Designing a minibinder against a CatB-related O-acetyltransferase

The target is a CatB-related O-acetyltransferase from Methylobacterium nonmethylotrophicum, possibly just one domain of it. The site lies toward the N-terminus of this sequence and consists mostly of loops.

Target sequence: MRREIEEFDWNIGAYTYGLPRIHDKGLANLSIGRFCSIGEGVNIALGNHRMDTVSTYPFSQLHDMVQDWSGASGKLDHATKGDVTIGSDVWIATGAFIASGVDIGHGAVVAAESVVTKAVPPYAIVAGNPARLIRYRFGEKTVERLLQTAWWNWKAEKINKCLPLMLSGDVELFLEQA

The binder is a 71-residue miniprotein of three helices.

Starting sequence: SLDAERVELKAMIAELAKQARSPRAKFAISFLQRAFSMYELGEGGTPEDERREHLSFAQQLYPQVEEIVNQ

Here is the predicted structure of the unmutated complex.
């Protein structure tokens, strides 16, 4: 019926949209906040092949299917750097890759085709492979105030009332009215 | 139930997608599919109130997308 969906305890906030490909399901958890825009071709990895053993080949995962690999029973061939946690109002642009153990803060932007291997602070814009900080969307005090509003948790009618200001380009006026 | 509503909407989206011809219609159906996809991805671990709000978002999109597809 819906077995693959029910196998995971992933928390995905309302209004978020996308078709990310999730790799190494079961090795770590995934959470994504509200109002995220996830571009086409985005990949999220919850683990990776081990690189600290003699081989990187998935002998252990194959030991039940391939008789020749029965010696791998009870061994591990994958690891994870931990859960992937993506905040609210995050834009992950086309083709980006998110590695296991990465936290992406509220309001962050991951540019197209970026490879994110480290935490992304709130409202940071990152790009490249490996991704590096380009800049913040706003100054430090403004970011702090936006985080305090937590507007992505407001009821839809309150958000709708504020949309003219939220989309005006005058973030200080929005913060005065919020 | 949320499961019954999910199954119904999934079938409706799949059928509507077959009818989209114009670039605008294809974009609209794609957005609906992506909203619904994220709802399904979180069904196992998202609190019920949040799942309801997310499913309602997709349900509200459907008639608007249907109108675009039928233009």
């Amino acid at each position: 019926m819906r077995r693959e969906i029910e196998e995971f305890d992933w928390n995905i906030g309302a209004y978020t949209y996308g078709l990310p490909r999730i790799h190494d399901k079961g090795l770590a958890n995934l959470s994504i906040g509200r109002f995220c825009s996830i571009g086409e071709g985005v990949n999220i990895a919850l683990g990776n092949h081990r690189m600290d053993t003699v081989s990187t080949y998935p002998f252990s995962q194959l030991h039940d299917m391939v008789q020749d690999w029965s010696g791998a029973s009870g061994k591990l061939d994958h690891a994870t750097k931990g859960d992937v946690t993506i905040g609210s109002d995050v834009w992950i642009a086309t083709g980006a890759f998110i590695a296991s153990g990465v936290d992406i803060g509220h309001g962050a932007v991951v540019a197209a085709e970026s490879v994110v291997t480290k935490a992304v602070p709130p409202y940071a814009i990152v790009a490249g492979n490996p991704a590096r900080l380009i800049r913040y969307r706003f100054g430090e005090k403004t970011v702090e105030r936006l985080l305090q509003t937590a507007w992505w948790n407001w009821k839809a009618e309150k958000i709708n009332k504020c949309l003219p200001l939220m989309l005006s380009g005058d973030v200080e006026l929005f913060l005065e009215q919020a | 139930s949320l499961d019954a509503e999910r199954v119904e909407l999934k079938a409706m989206i799949a059928e509507l997608a077959k009818q989209a011809r114009s670039p605008r219609a294809k974009f609209a159906i794609s957005f609906l599919q992506r909203a619904f996809s994220m709802y399904e991805l979180g069904e196992g671990g998202t609190p019920e109130d949040e799942r309801r709000e997310h499913l309602s978002f997709a349900q509200q999109l459907y008639p608007q997308v249907e109108e675009i597809v039928n233009q």

All structures and effects on binding described here are computed predictions, not measurements. Each mutant is compared with its parent, the best design so far, and substitutions always refer to the binder.

1. What does R34Y/M38I/E50W do? Binder R34 lies against target Y17, G18 and L19, binder M38 nestles among target I12, T16 to G18, P20 and I38, and binder E50 forms a salt bridge with the target's own R34. Prediction: The mutant comes out far behind, with no reliable bound structure. Lost charge pairing and altered packing are plausible causes, but cannot be separated. The starting design remains the parent.

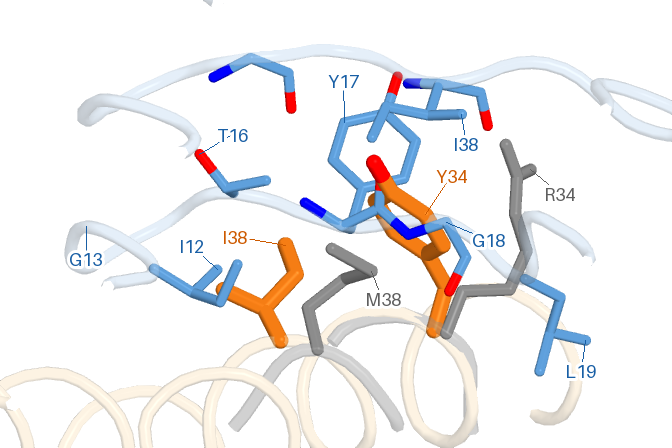
M38I and R34Y are overlaid on the parent's pose near target I12, Y17, G18 and L19, with old side chains gray, new ones orange and target residues blue. Throughout, dashed lines are the polar contacts of just the one model drawn; some don't hold up in repeat predictions, and the text doesn't count them.

2. How does E43D/G44M/T46H fare? Binder E43 pairs with target R2. In the binder's loop, G44 grazes target I5, F8 and D9, while T46 hydrogen-bonds to the backbone of target W10 and I12. Prediction: It is predicted to be very damaging, and no dependable pose emerges. Larger side chains may keep the loop from lying along the target backbone.

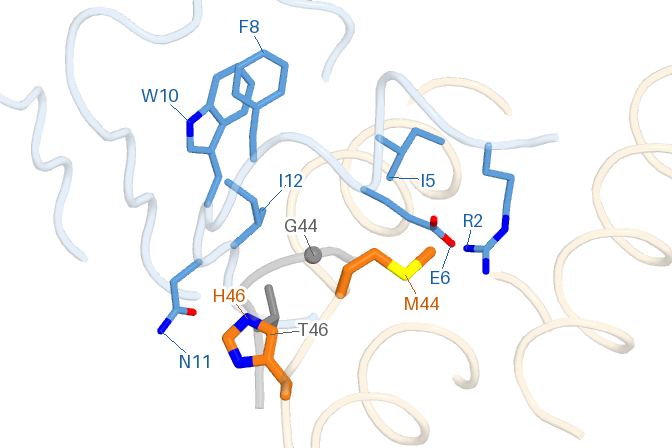
T46H and G44M are overlaid on the parent's pose beside target I5, F8, W10 and I12.

3. What follows from D3E/R34N/A35W? Binder D3 forms a salt bridge with target R2, binder R34 hydrogen-bonds to the backbone of target G18 and I38, and binder A35 only skims target T16 and Y17. Prediction: The mutant is predicted to bind more weakly. N34 keeps the backbone bond to target G18, and W35 meets target Y17. However, the D3 salt bridge and the bond to target I38 disappear, as does the bond from binder H54 to target G13. These losses may outweigh the new aromatic contact.

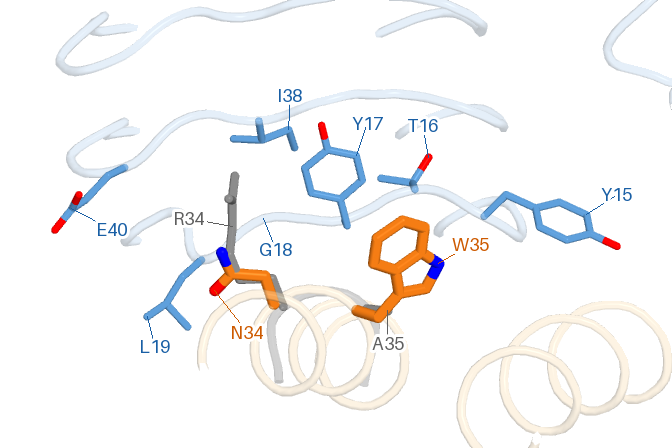
R34N and A35W are shown with target T16, Y17, G18 and I38.

4. What is the effect of D3E/E43Q/H54R? Binder D3 and E43 both pair with target R2, and binder H54 hydrogen-bonds to the backbone of target G13 and T16. Prediction: Binding is predicted to diminish sharply. E3 now pairs with target R3, Q43 makes a backbone bond with target W10, and R54 bonds to target N11 and I12. Meanwhile, binder G45 and T46 lose their backbone pairing with target W10, and binder R34 loses its bond to target I38. The new bonds seem a poor exchange for the original arrangement.

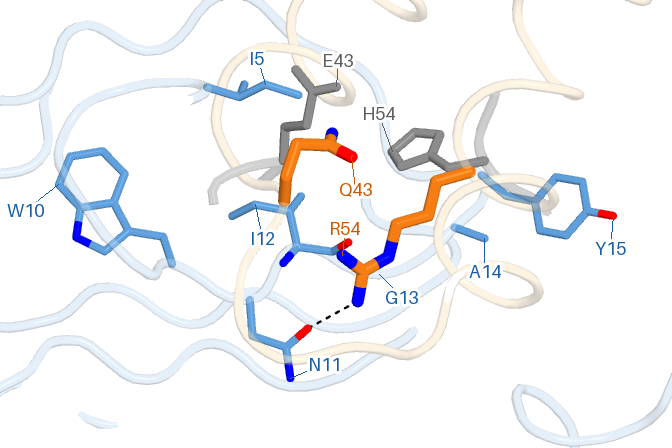
H54R and E43Q are shown with target W10, N11, I12, G13 and A14.

5. How does M38R/L41I/E43K compare with the parent? Binder M38 occupies a largely nonpolar patch, binder L41 rests on target W10 and I12, and binder E43 pairs with target R2. Prediction: It falls far behind, without a credible binding mode. A charge in the nonpolar patch and a lysine facing an arginine could each be costly.

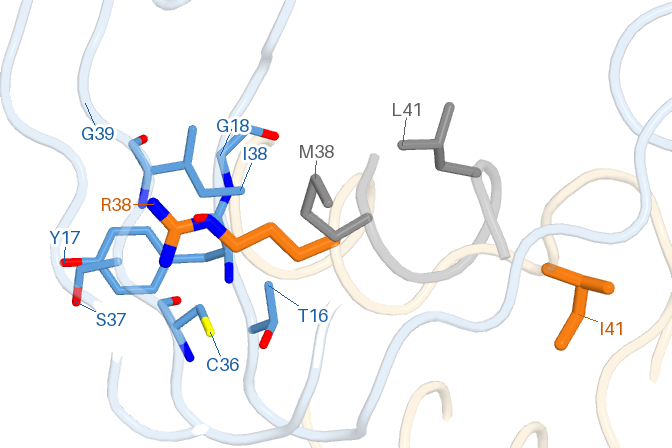
M38R and L41I are overlaid on the parent's pose near target T16, Y17, G18 and I38.

6. What happens with L2M/R34G/D49A? Binder L2 and D49 have no lasting target contact, while binder R34 lies across target Y17 to L19 and bonds to target G18 and I38. Prediction: The set is predicted to boost binding, and this mutant becomes the parent. G34 retains the backbone bond to target G18, suggesting that the arginine side chain is dispensable. Binder D3 switches from target R2 to R3, which also lies near binder R6, and binder M38 loses contact with target I12 and I38. These shifts do not clearly explain the gain, and no single substitution can take the credit.

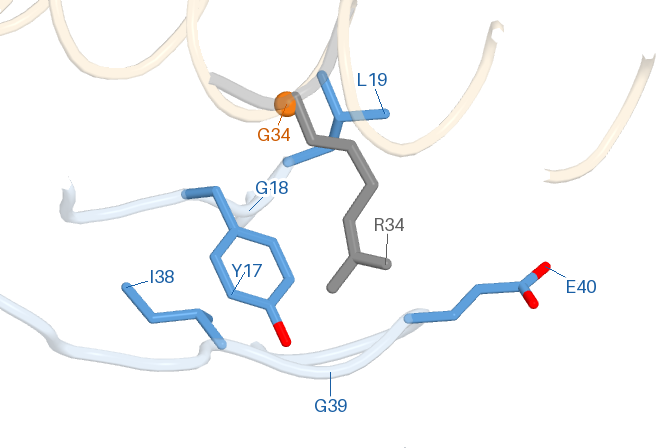
R34G is shown with target Y17, G18, L19 and I38.

7. What does Q33W/E50Y/H54F do? Binder Q33 brushes target L19, binder E50 bonds to target A14 and R34, and binder H54 bonds to target G13 and T16. Prediction: The mutant is predicted to bind far more weakly, and its placement is uncertain. The aromatic rings probably cannot replace the polar contacts: tyrosine lacks glutamate's charge, and phenylalanine lacks histidine's hydrogen-bonding nitrogens.

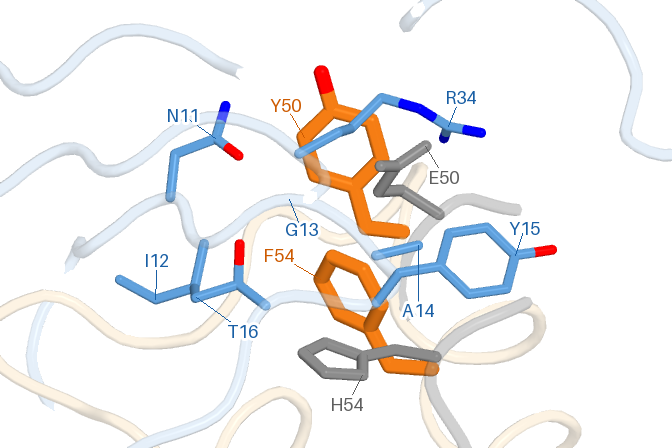
E50Y and H54F are overlaid on the parent's pose beside target G13, A14, T16 and R34.

8. How does L41I/G44T/T46M fare? Binder L41 and T46 both engage target W10 and I12, by packing and hydrogen bonding respectively, while binder G44 skims target F8 to W10. Prediction: It comes out far behind, with no trustworthy pose. Methionine lacks threonine's hydroxyl, and the beta-branched residues at 41 and 44 may distort the helix end and loop.

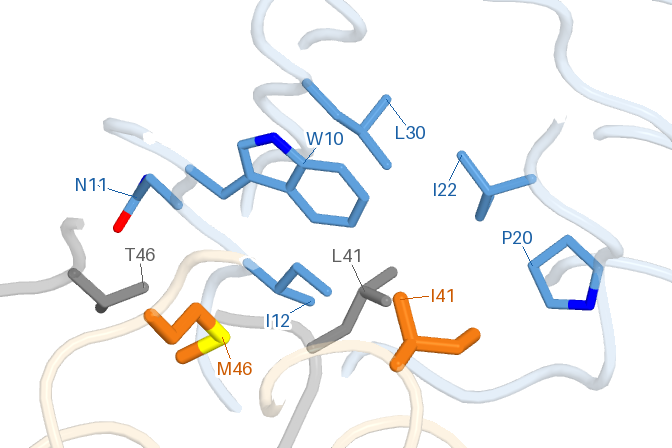
L41I and T46M are shown with target W10, N11, I12 and I22.

9. What follows from F27K/S37V/F57W? Binder F27 makes no persistent target contact, binder S37 grazes target G18 and L19, and binder F57 rests on target Y15. Prediction: The combination is predicted to be advantageous and is carried forward in the new parent. V37 sits against target L19, W57 covers target Y15 and T16, and binder M38 regains target I12. Binder T46 loses a hydrogen bond to target W10 but keeps their backbone pairing, and binder H54 packs less against target T16. Broader nonpolar contact may explain the gain, though the individual contributions are unknown.

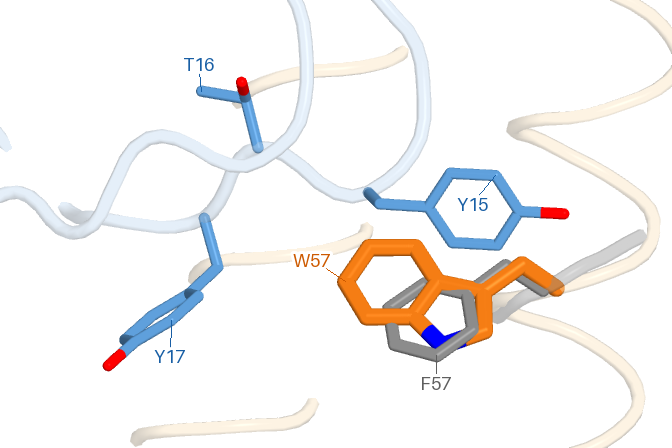
F57W is shown with target Y15, T16 and Y17.

10. What is the effect of L41I/G42L/W57A? Binder L41 leans on target W10, binder G42 lightly touches target W10 and I12, and binder W57 covers target Y15 and T16. Prediction: Binding is predicted to diminish greatly, leaving no well-defined complex. Alanine gives up the broad aromatic surface, and leucine may crowd the space beside target W10.

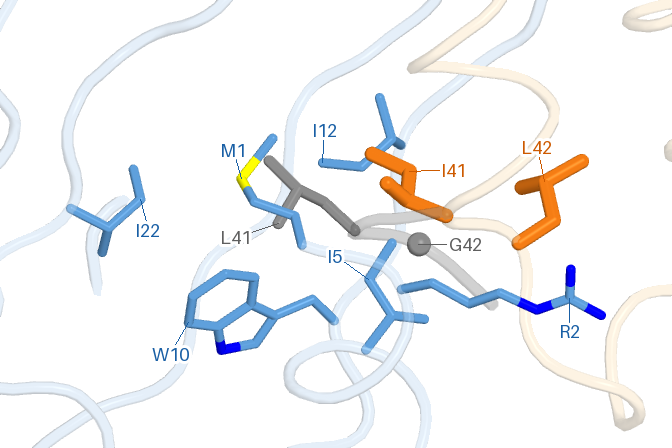
L41I and G42L are shown with target I5, W10, I12 and I22.

11. What happens with F31M/T46N/W57D? Binder F31 lies against target Y17, binder T46 bonds to target W10 and I12, and binder W57 contacts target Y15 and T16. Prediction: This set is predicted to be severely damaging, and no convincing pose is found. Removing the rings that meet the target's tyrosines is a likely cost, and asparagine may not reproduce threonine's bonding geometry.

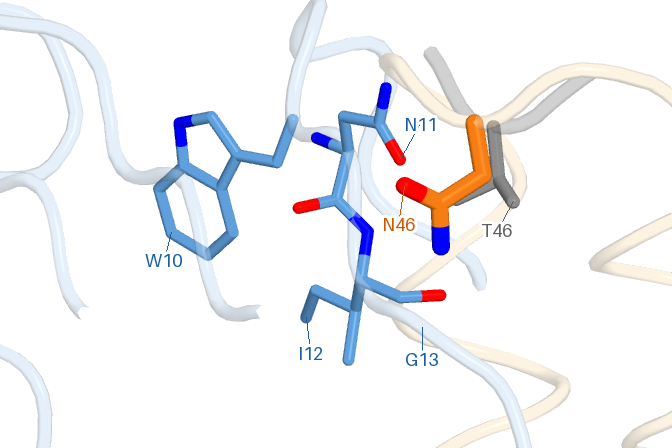
T46N is overlaid on the parent's pose beside target W10, N11, I12 and G13.

12. How does G34M/T46L/E50N compare with the parent? Binder G34 pairs with the backbone of target G18, binder T46 bonds to target W10 and I12, and binder E50 forms a salt bridge with target R34. Prediction: It is predicted to bind much more weakly and cannot be placed reliably. Losing the hydroxyl at 46 and the charge at 50 may matter, as may the added bulk at 34.

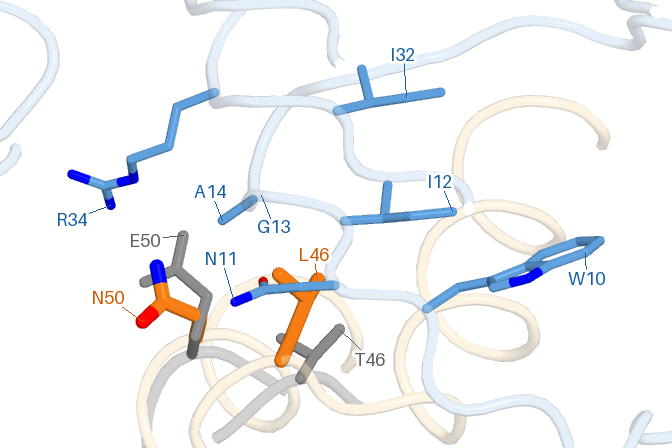
E50N and T46L are overlaid on the parent's pose near target W10, I12, A14 and R34.

13. What does Q33E/Y39H/E67A do? Binder Q33 now rests on target L19, whereas binder Y39 and E67 have no regular target partner. Prediction: The substitutions are predicted to be tolerated, with binding about unchanged, and the parent is kept. E33 only brushes target L19. Binder T46 regains a bond to target W10, binder H54 again packs against target T16, and binder W57 trades target T16 for Y17. These small shifts may offset one another.

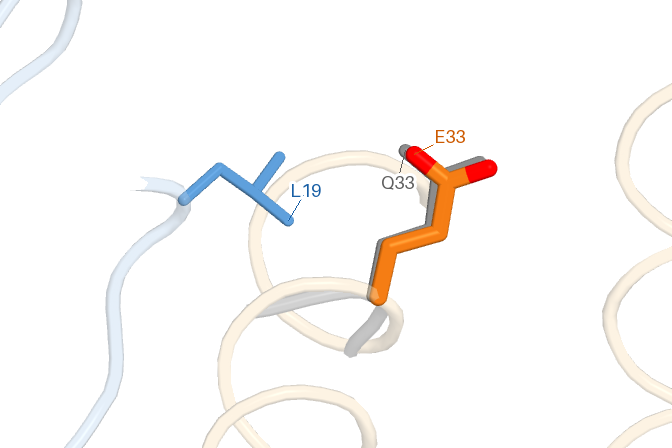
Q33E is shown with target L19.

14. How does S30Y/G45N/E53Y fare? Binder S30 grazes target L19, binder G45 pairs with the backbone of target W10, and binder E53 bonds to target Y15 and forms a salt bridge with target R34. Prediction: The mutant comes out far behind, with its binding mode unresolved. The loop may need glycine's flexibility, while the tyrosines remove a charge at 53 and could cause crowding at 30.

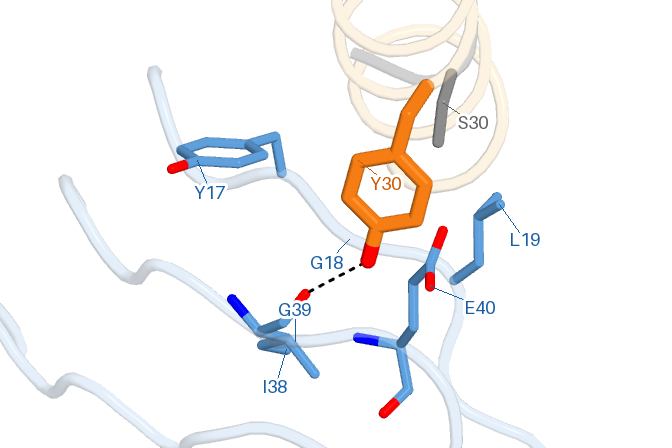
S30Y is shown with target Y17, G18, L19 and E40.

15. What follows from R6A/K10V/V37L? Binder R6 sits near the like-charged target R3, binder K10 has no stable target contact, and binder V37 meets target L19. Prediction: Binding is predicted to diminish steeply, so the parent stays. A6 has no lasting target contact, V10 skims target M1, and L37 still meets target L19. Binder T46 gains a bond to target W10, and binder W57 reaches target Y17. The contacts do not explain this loss.

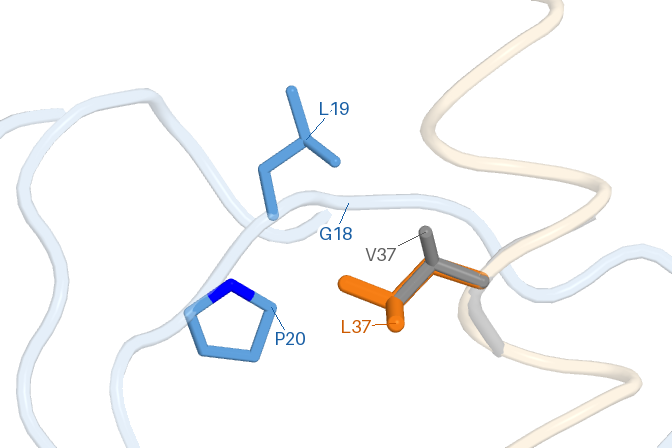
V37L is shown with target G18, L19 and P20.

The best design overall is mutant 9, which carries L2M/F27K/R34G/S37V/D49A/F57W. It is predicted to bind more tightly than the starting design, and its interface is modelled with confidence.

Final sequence: SMDAERVELKAMIAELAKQARSPRAKKAISFLQGAFVMYELGEGGTPEAERREHLSWAQQLYPQVEEIVNQ

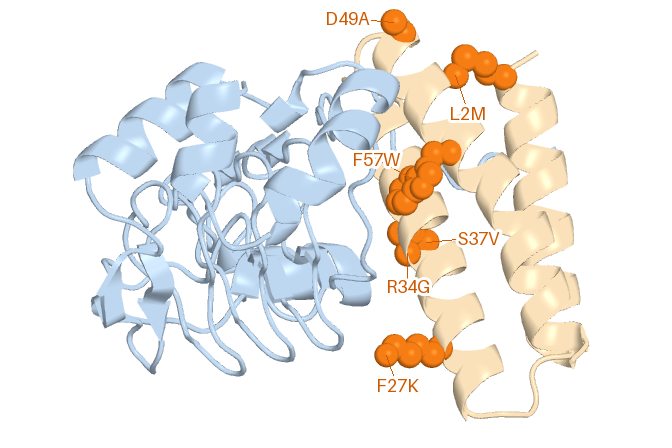
The final complex is shown with the target pale blue, the binder pale orange and the side chains that differ from the start as orange spheres.

The predictions favor a binder that hydrogen-bonds to the exposed backbone of the target's loops. Binder G34 pairs with target G18, binder G45 and T46 pair with target W10, and binder H54 bonds to target G13 and T16. Glycine suffices at 34, and the favored designs all keep a glycine-rich loop, threonine at 46 and histidine at 54.

Around these bonds, the predictions favor nonpolar side chains: binder M38 in the patch around target I12 and P20, binder L41 on target W10, and binder V37 on target L19. Aromatic rings at binder positions 31 and 57 meet target Y17 and Y15, while acidic residues at binder positions 50 and 53 complement target R34.

The combinations to avoid, by these predictions, add bulk to the binder's loop, put a charge at 38, remove the ring at 57, or replace the polar side chains at 46, 50, 53 or 54. Because every mutant changes several residues together, each preference for a single position remains an inference.